The binder covers a patch of strands and loops on a Bacillus DUF3846 domain-containing protein, where tyrosines and leucines lie among charged side chains.

Target sequence: MKIKKINWISQEASEAEVIVTDGELEIMCFAQPLNYLKENELLEPIYCLDVSDLVKAELSEYRIEKLDDNFSYSFLGQLIDKRDEKVKVGGLLLELGYNIPGDINEGDFISFNCQRLDIY

Starting minibinder, 91 residues: SIERRRLRRMAIRLLRQIFRARNEEDPDAFDRLANIASAMLMKLGVVDAEEVRAAKEGGRKALYELLKEKVYEAVEDEEERRLYEEALAEQ

The predicted pose of the binder on its target:
């Protein structure tokens, strides 16, 4: 994953909207403070805020849908680490911060929403 | 708040991942994870940038001890304390 674009909200507060890409998929993230420059590699997960509506998916595919004009997203991705709540969406790595239901296991595809994506 | 609770839980989880990076002798992963934990703890208000910088000057061991101390200060309830103790039990 890498930093594709930086749109400053406040340079004084080091607060920015950041486009992160895996080379094919893109998501808008929030950073405060922003610790990256354009084209820097992001090796750690993107952190989800306020995950909801998490269910096991019937389709084994990656999907990203931006909800409205805010930071909210709907995802379809693969659970790859149940203990650390890590999900792959293509080449993007997300950490959910949401207890994974007992009937969902590593390798399963899941659908979920989140209110914002943060990078640190 | 939901955001602060997420930060506390993620910071606890990062302690375990940072310790694992040290045991696997992966200093680049250690540094990336420690920087993320530091940023979360600063947002929680339990540490400031000067404290983090001073600990970094003391080396990775000193930084890890600071982060461990500050995550403990940040936890607020019995579940978080239990998760903290579980993360440290691997050490």
């Amino acid at each position: 994953m890498k930093i594709k674009k930086i749109n400053w909200i406040s340079q004084e507060a080091s607060e920015a909207e950041v486009i992160v890409t895996d080379g094919e998929l893109e998501i808008m993230c929030f950073a405060q403070p922003l610790n990256y420059l354009k084209e820097n590699e992001l090796l750690e997960p993107i952190y989800c805020l306020d995950v909801s509506d998490l269910v096991k998916a019937e389709l084994s595919e990656y999907r990203i849908e931006k909800l409205d004009d805010n930071f909210s997203y709907s995802f379809l991705g693969q659970l790859i680490d149940k203990r650390d709540e890590k999900v792959k969406v293509g080449g993007l790595l997300l950490e959910l911060g949401y207890n994974i239901p007992g009937d969902i296991n590593e390798g399963d595809f899941i659908s979920f929403n989140c209110q914002r994506l943060d990078i640190y | 708040s939901i955001e602060r609770r997420r930060l506390r839980r993620m910071a606890i989880r990062l302690l375990r991942q940072i310790f694992r990076a040290r045991n696997e002798e992966d200093p680049d992963a250690f540094d990336r994870l420690a920087n993320i934990a530091s940023a979360m703890l600063m947002k929680l208000g339990v540490v400031d940038a000067e404290e983090v910088r001073a600990a970094k000057e003391g080396g990775r061991k000193a930084l890890y001890e600071l982060l461990k101390e500050k995550v403990y200060e940040a936890v607020e309830d019995e579940e978080e304390r239990r998760l903290y103790e579980e993360a440290l039990a691997e050490q």

The binder meets this surface mainly through helices 1 and 2. Each step makes one swap in the incumbent, the best binder so far. All structures are computed, and each effect comes from comparing modelled interfaces rather than from measurement.

## Step 1: Ala33

Problem: Leu33, on helix 2, rests against the target's Glu44. What does alanine in place of Leu33 do?

Solution: Predicted binding is greatly reduced, and no reliable pose emerges. Leucine's bulk may be needed to seat this helix.

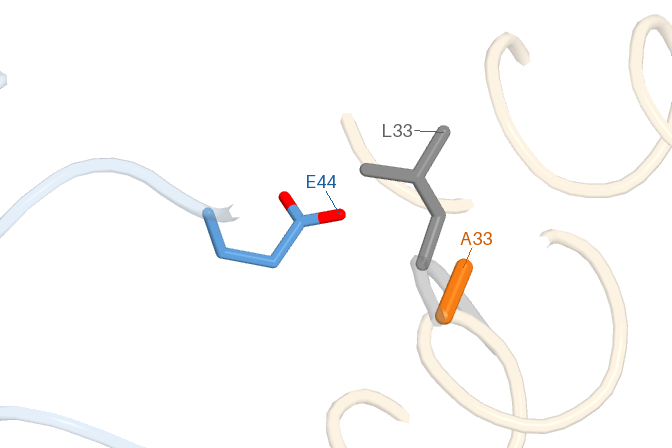
Alanine in place of Leu33 near target Glu44, with the old side chain gray, the new one orange and target residues blue. Each close-up shows one of several predicted models, with close polar atoms joined by dashes; the text follows the consensus of the predictions, so the two can differ.

## Step 2: Asn33

Problem: What about asparagine in place of Leu33, at the same contact with target Glu44?

Solution: Predicted binding is again sharply reduced, with no dependable pose. Asparagine is close to leucine in size, so shape or hydrophobic character probably matters too.

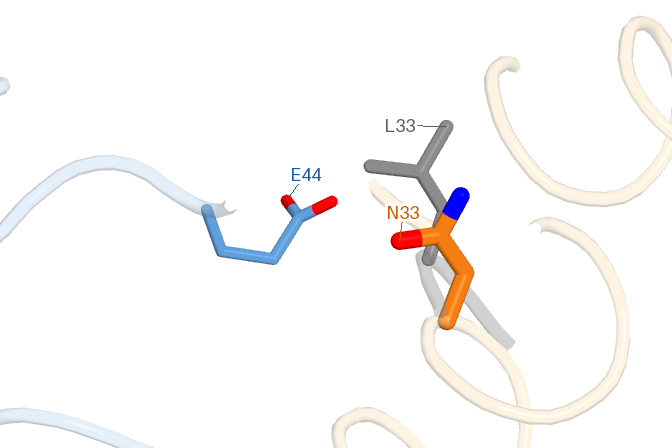
Asparagine in place of Leu33, beside target Glu44.

## Step 3: Tyr43

Problem: Lys43, on helix 2, hydrogen bonds to the backbone and side chain of target Gln32. How does tyrosine in place of Lys43 fare?

Solution: Predicted binding is strongly reduced, and the binder's placement is uncertain. A rigid ring may be unable to reproduce the flexible lysine's bonds.

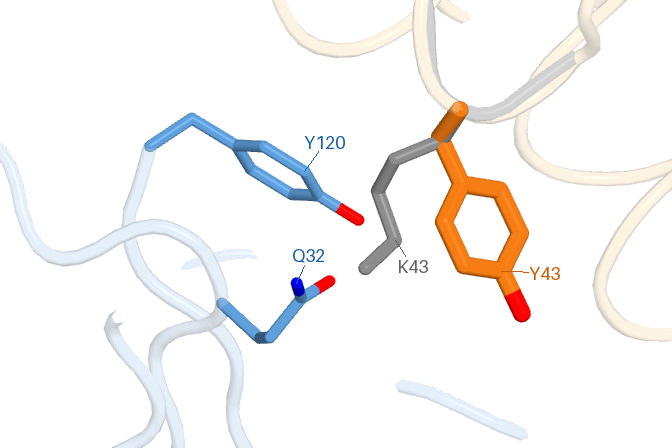
Tyrosine in place of Lys43, overlaid on the earlier pose with target Gln32 and Tyr120.

## Step 4: Trp6

Problem: Arg6, on helix 1, touches the target's Leu49, hydrogen bonds to its Tyr120 and Cys48 backbone, and pairs with its Asp118 near the like-charged Arg116. What follows from tryptophan in place of Arg6?

Solution: Predicted binding is improved, making this the incumbent. Tryptophan keeps the backbone bond and lies against target Tyr47, Cys48 and Leu49. Its ring likely suits this patch by combining a broad nonpolar face with a hydrogen bond donor.

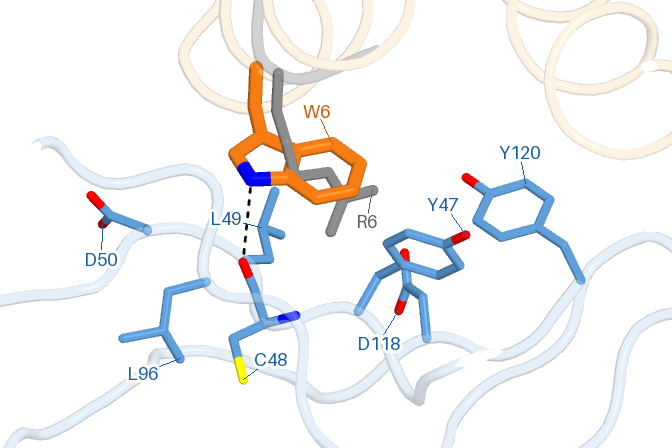
Tryptophan in place of Arg6, among target Tyr47, Cys48, Leu49 and Asp118.

## Step 5: Thr43

Problem: Lys43 now bonds only to the backbone of target Gln32. What happens with threonine in place of Lys43?

Solution: Predicted binding is greatly reduced, and no trustworthy pose results. Threonine may be too short to reach that loop.

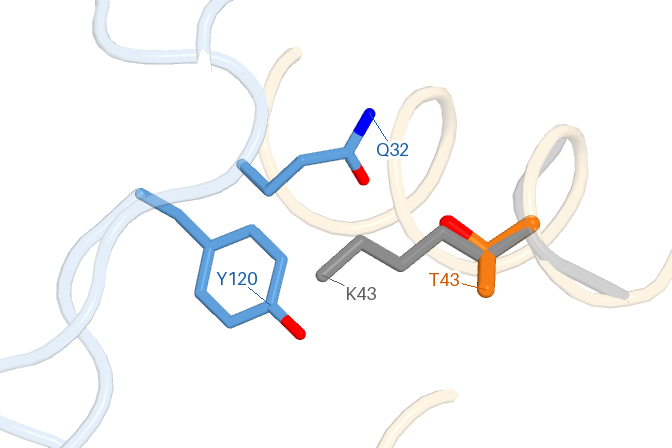
Threonine in place of Lys43, overlaid on the earlier pose with target Gln32 and Tyr120.

## Step 6: Gln3

Problem: Glu3, on helix 1, forms a salt bridge with target Arg116, close to the target's negative Asp118. What does glutamine in place of Glu3 do?

Solution: Predicted binding is reduced by a wide margin. Glutamine only grazes target Leu49 and Arg116, so the salt bridge may have been lost with too little in return.

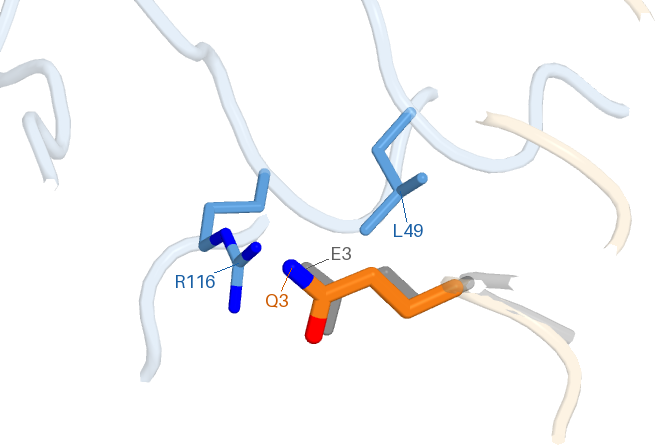
Glutamine in place of Glu3, near target Leu49 and Arg116.

## Step 7: Pro20

Problem: Arg20, on helix 1, pairs with target Asp84 and sits near target Arg83. How does proline in place of Arg20 fare?

Solution: Predicted binding is sharply reduced, leaving the pose unresolved. Proline removes the charge and, lacking a backbone NH, probably disturbs the helix.

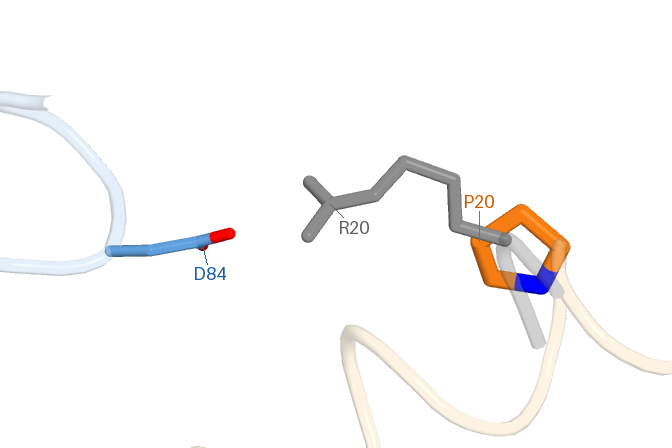
Proline in place of Arg20, overlaid on the earlier pose with target Asp84.

## Step 8: Tyr36

Problem: Ile36, on helix 2, nestles among target Glu44, Tyr47 and Tyr120. What comes of tyrosine in place of Ile36?

Solution: Predicted binding is greatly reduced. The binder cannot be placed reliably, perhaps because the ring overfills the space.

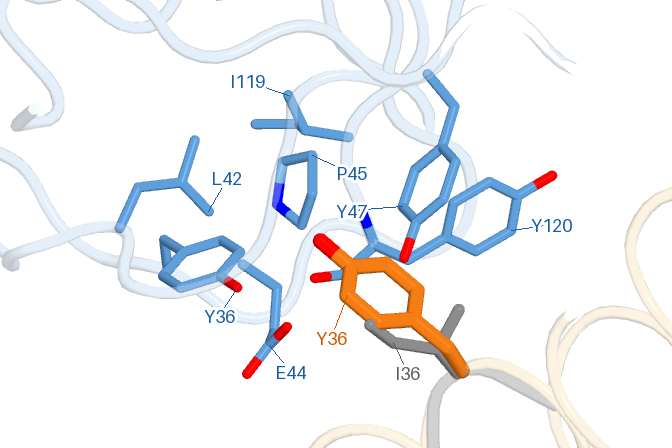
Tyrosine in place of Ile36, overlaid on the earlier pose with target Glu44, Tyr47 and Tyr120.

## Step 9: Leu36

Problem: Among those same three target residues, what about leucine in place of Ile36?

Solution: Here too, predicted binding is strongly reduced. Leucine reaches both tyrosines, but it and the binder's Leu33 lose touch with target Glu44. The two isomers differ only in branching, which suggests a shape-specific fit.

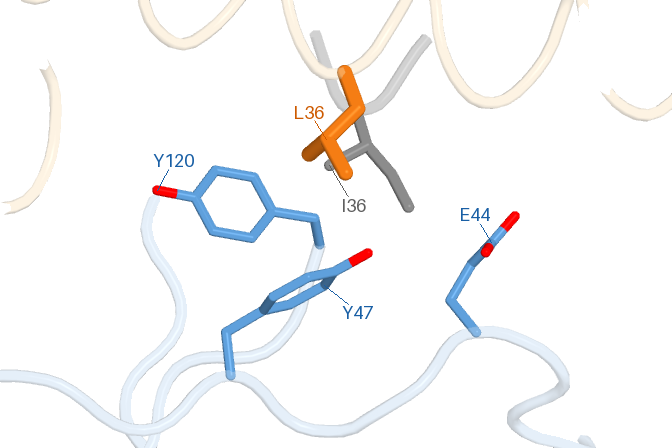
Leucine in place of Ile36, among target Glu44, Tyr47 and Tyr120.

## Step 10: Ser2

Problem: Ile2, at the start of helix 1, leans on target Asp50. What does serine in place of Ile2 do?

Solution: Predicted binding is essentially unchanged, and the incumbent stays. Serine hardly reaches that aspartate, so this peripheral contact seems to contribute little.

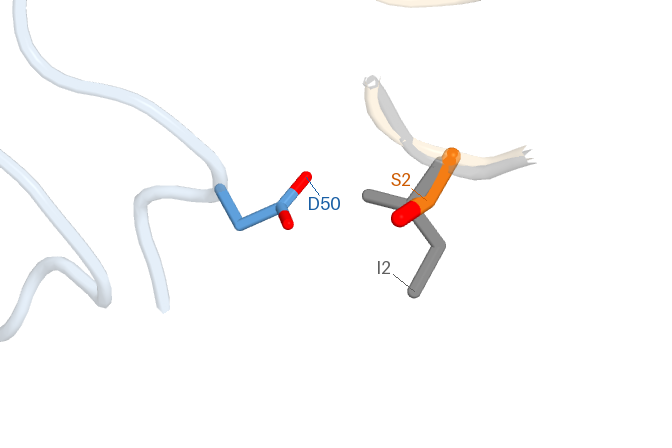
Serine in place of Ile2, beside target Asp50.

## Step 11: Ile39

Problem: Ala39, on helix 2, touches target Tyr120. What happens with isoleucine in place of Ala39?

Solution: Predicted binding is improved, and the swap carries forward. The partner is still target Tyr120, but the larger hydrophobic side chain probably covers more of its ring.

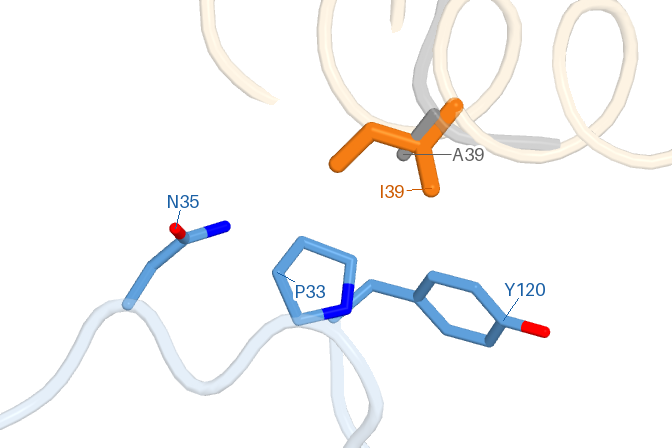
Isoleucine in place of Ala39, near target Pro33, Asn35 and Tyr120.

## Step 12: Glu20

Problem: Arg20 faces both charges on the target, pairing with Asp84 beside Arg83. How does glutamate in place of Arg20 fare?

Solution: Predicted binding is greatly reduced. Glutamate pairs with target Arg83 instead, and the contacts of binder Arg13 shift. The pairing with target Asp84 may be the more valuable one.

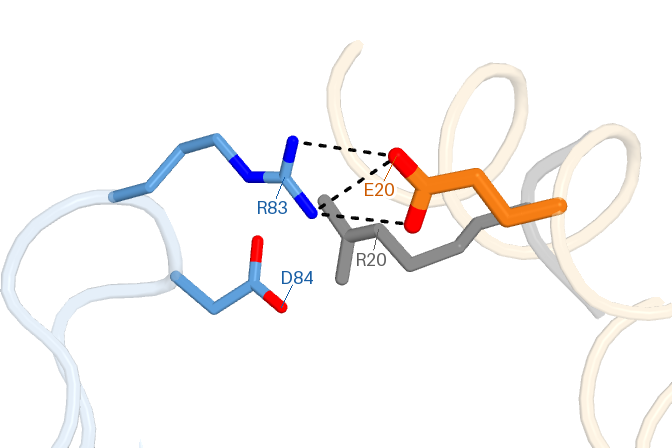
Glutamate in place of Arg20, beside target Arg83 and Asp84.

## Step 13: Arg6

Problem: Trp6 covers target Tyr47, Cys48 and Leu49 and bonds to the cysteine's backbone. What follows from arginine in place of Trp6?

Solution: Predicted binding is sharply reduced. Arginine retains the backbone bond and the leucine contact but loses the other packing, suggesting that the ring's breadth matters.

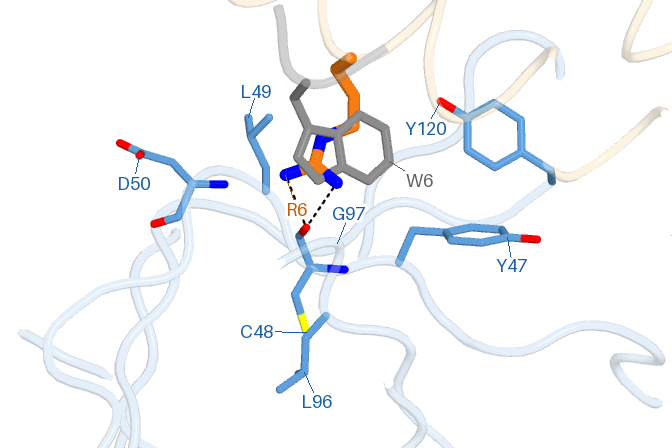
Arginine in place of Trp6, among target Tyr47, Cys48 and Leu49.

## Step 14: Leu39

Problem: Ile39 lies against target Tyr120. What does leucine in place of Ile39 do?

Solution: With predicted binding about unchanged, isoleucine stays. Leucine touches target Pro33 as well as Tyr120, and this position appears to accept either branching pattern.

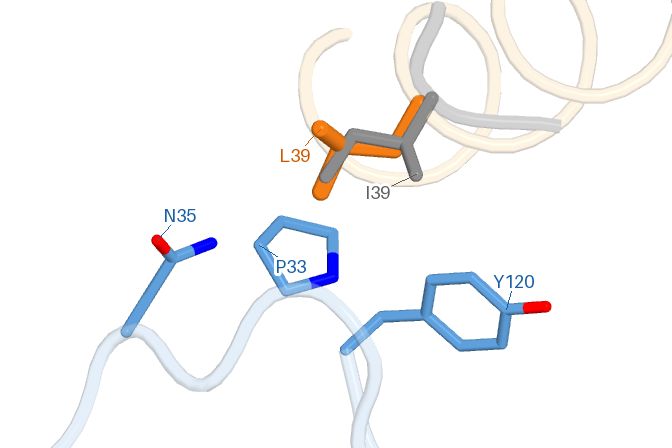
Leucine in place of Ile39, near target Pro33, Asn35 and Tyr120.

## Step 15: Phe10

Problem: Met10, on helix 1, contacts target Tyr47 and Glu95. What comes of phenylalanine in place of Met10?

Solution: Predicted binding is roughly unchanged, so methionine remains. The ring adds contacts with target Leu96 and Gly97, but binder Trp6 loses its backbone bond and its contact with target Tyr47. Gains and losses may cancel.

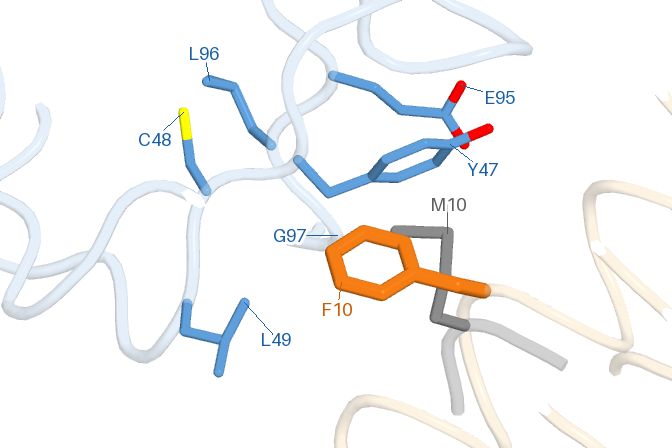
Phenylalanine in place of Met10, among target Tyr47, Glu95, Leu96 and Gly97.

## Step 16: Tyr33

Problem: Leu33 still rests on target Glu44. How does tyrosine in place of Leu33 fare?

Solution: Predicted binding is strongly reduced. Tyrosine merely brushes target Tyr47, Asp84, Lys86 and Glu95, while binder Trp6 loses its backbone bond. The ring may nudge the whole binder out of position.

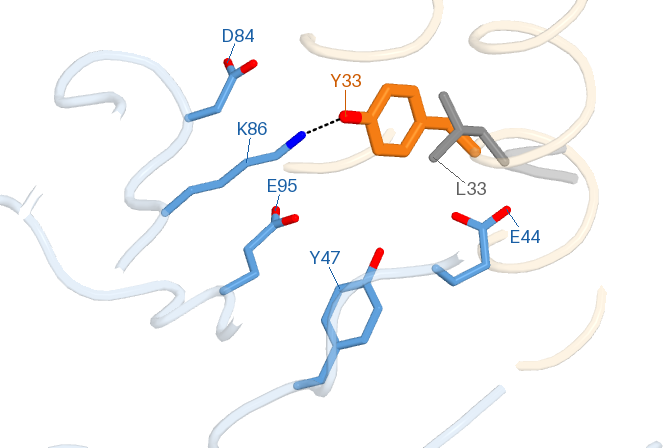
Tyrosine in place of Leu33, with target Glu44, Tyr47, Asp84, Lys86 and Glu95.

## Step 17: Lys14

Problem: Leu14, on helix 1, makes only glancing contact with target Tyr47. What happens with lysine in place of Leu14?

Solution: Predicted binding is improved, giving a new incumbent. Lysine lies along target Tyr47, hydrogen bonds to it and forms a salt bridge with target Glu95. A long carbon chain with a positive tip likely suits this pairing of ring and acid.

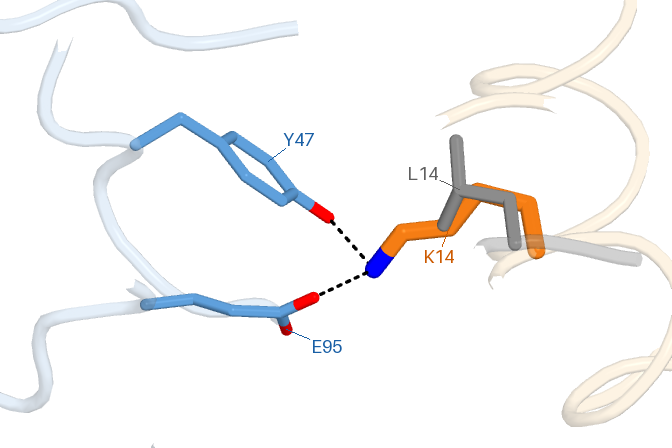
Lysine in place of Leu14, beside target Tyr47 and Glu95.

## Step 18: Gln16

Problem: Arg16, on helix 1, pairs with target Asp84 while pressing against the target's positive Arg83. What does glutamine in place of Arg16 do?

Solution: Predicted binding is effectively unchanged, and arginine is retained. Glutamine just skims target Tyr98. Less repulsion and a new hydrogen bond from binder Gln17 to target Glu95 may offset the lost contacts.

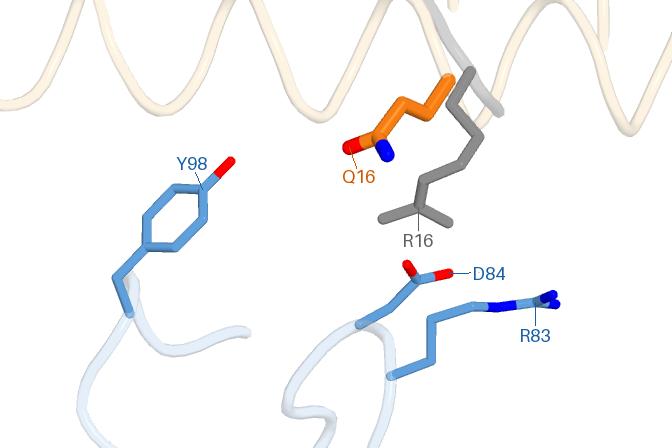
Glutamine in place of Arg16, near target Arg83, Asp84 and Tyr98.

## Step 19: Leu3

Problem: Glu3 still pairs with the target's Arg116, near its Asp118. What follows from leucine in place of Glu3?

Solution: The incumbent stays, as predicted binding is about unchanged. Leucine gives up the salt bridge but settles against target Leu49, which may supply the compensation that glutamine lacks.

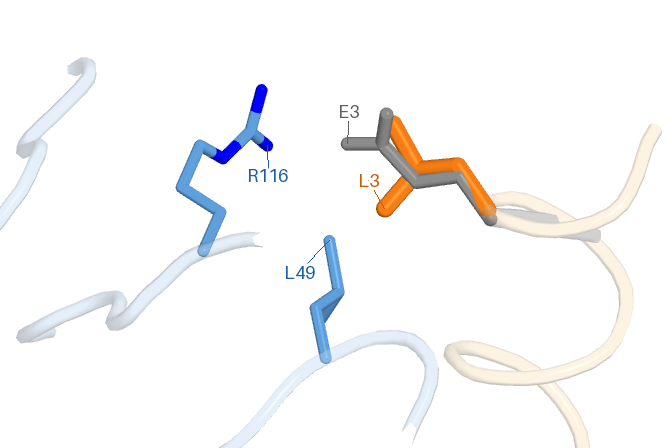
Leucine in place of Glu3, near target Leu49 and Arg116.

## What the predictions favor

The best design carries Trp6, Lys14 and Ile39, and its predicted binding is greatly improved over the start, with a confidently modelled interface.

Final sequence: SIERRWLRRMAIRKLRQIFRARNEEDPDAFDRLANIASIMLMKLGVVDAEEVRAAKEGGRKALYELLKEKVYEAVEDEEERRLYEEALAEQ

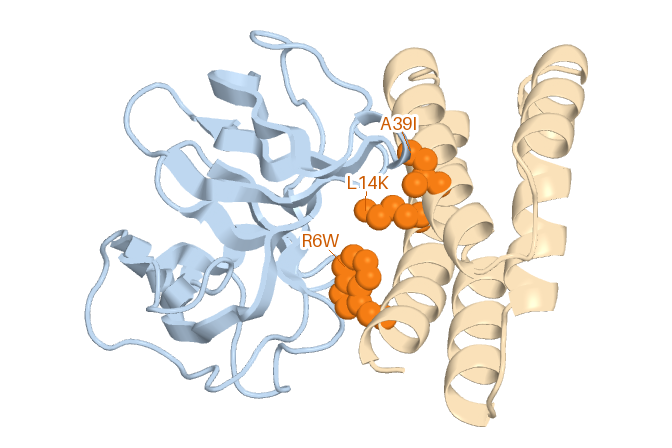
The final complex, with the target pale blue, the binder pale orange and side chains that differ from the start as orange spheres.

The predictions favor a binder that covers the target's Tyr47 and Tyr120 and offers positive charges to its Asp84 and Glu95. On helix 1, that means tryptophan at position 6, methionine or phenylalanine at 10, lysine at 14 and arginine at 20. Position 3 accepts glutamate for a salt bridge or leucine for packing, while positions 2 and 16 tolerate the polar swaps tried.

On helix 2, they favor leucine at 33, isoleucine at 36, either of those at 39, and lysine at 43 to reach target Gln32. They argue against tyrosine at 33, 36 or 43, alanine or asparagine at 33, threonine at 43, and even leucine at 36. On helix 1, the choices predicted to be costly are glutamine at 3, arginine at 6, and proline or glutamate at 20.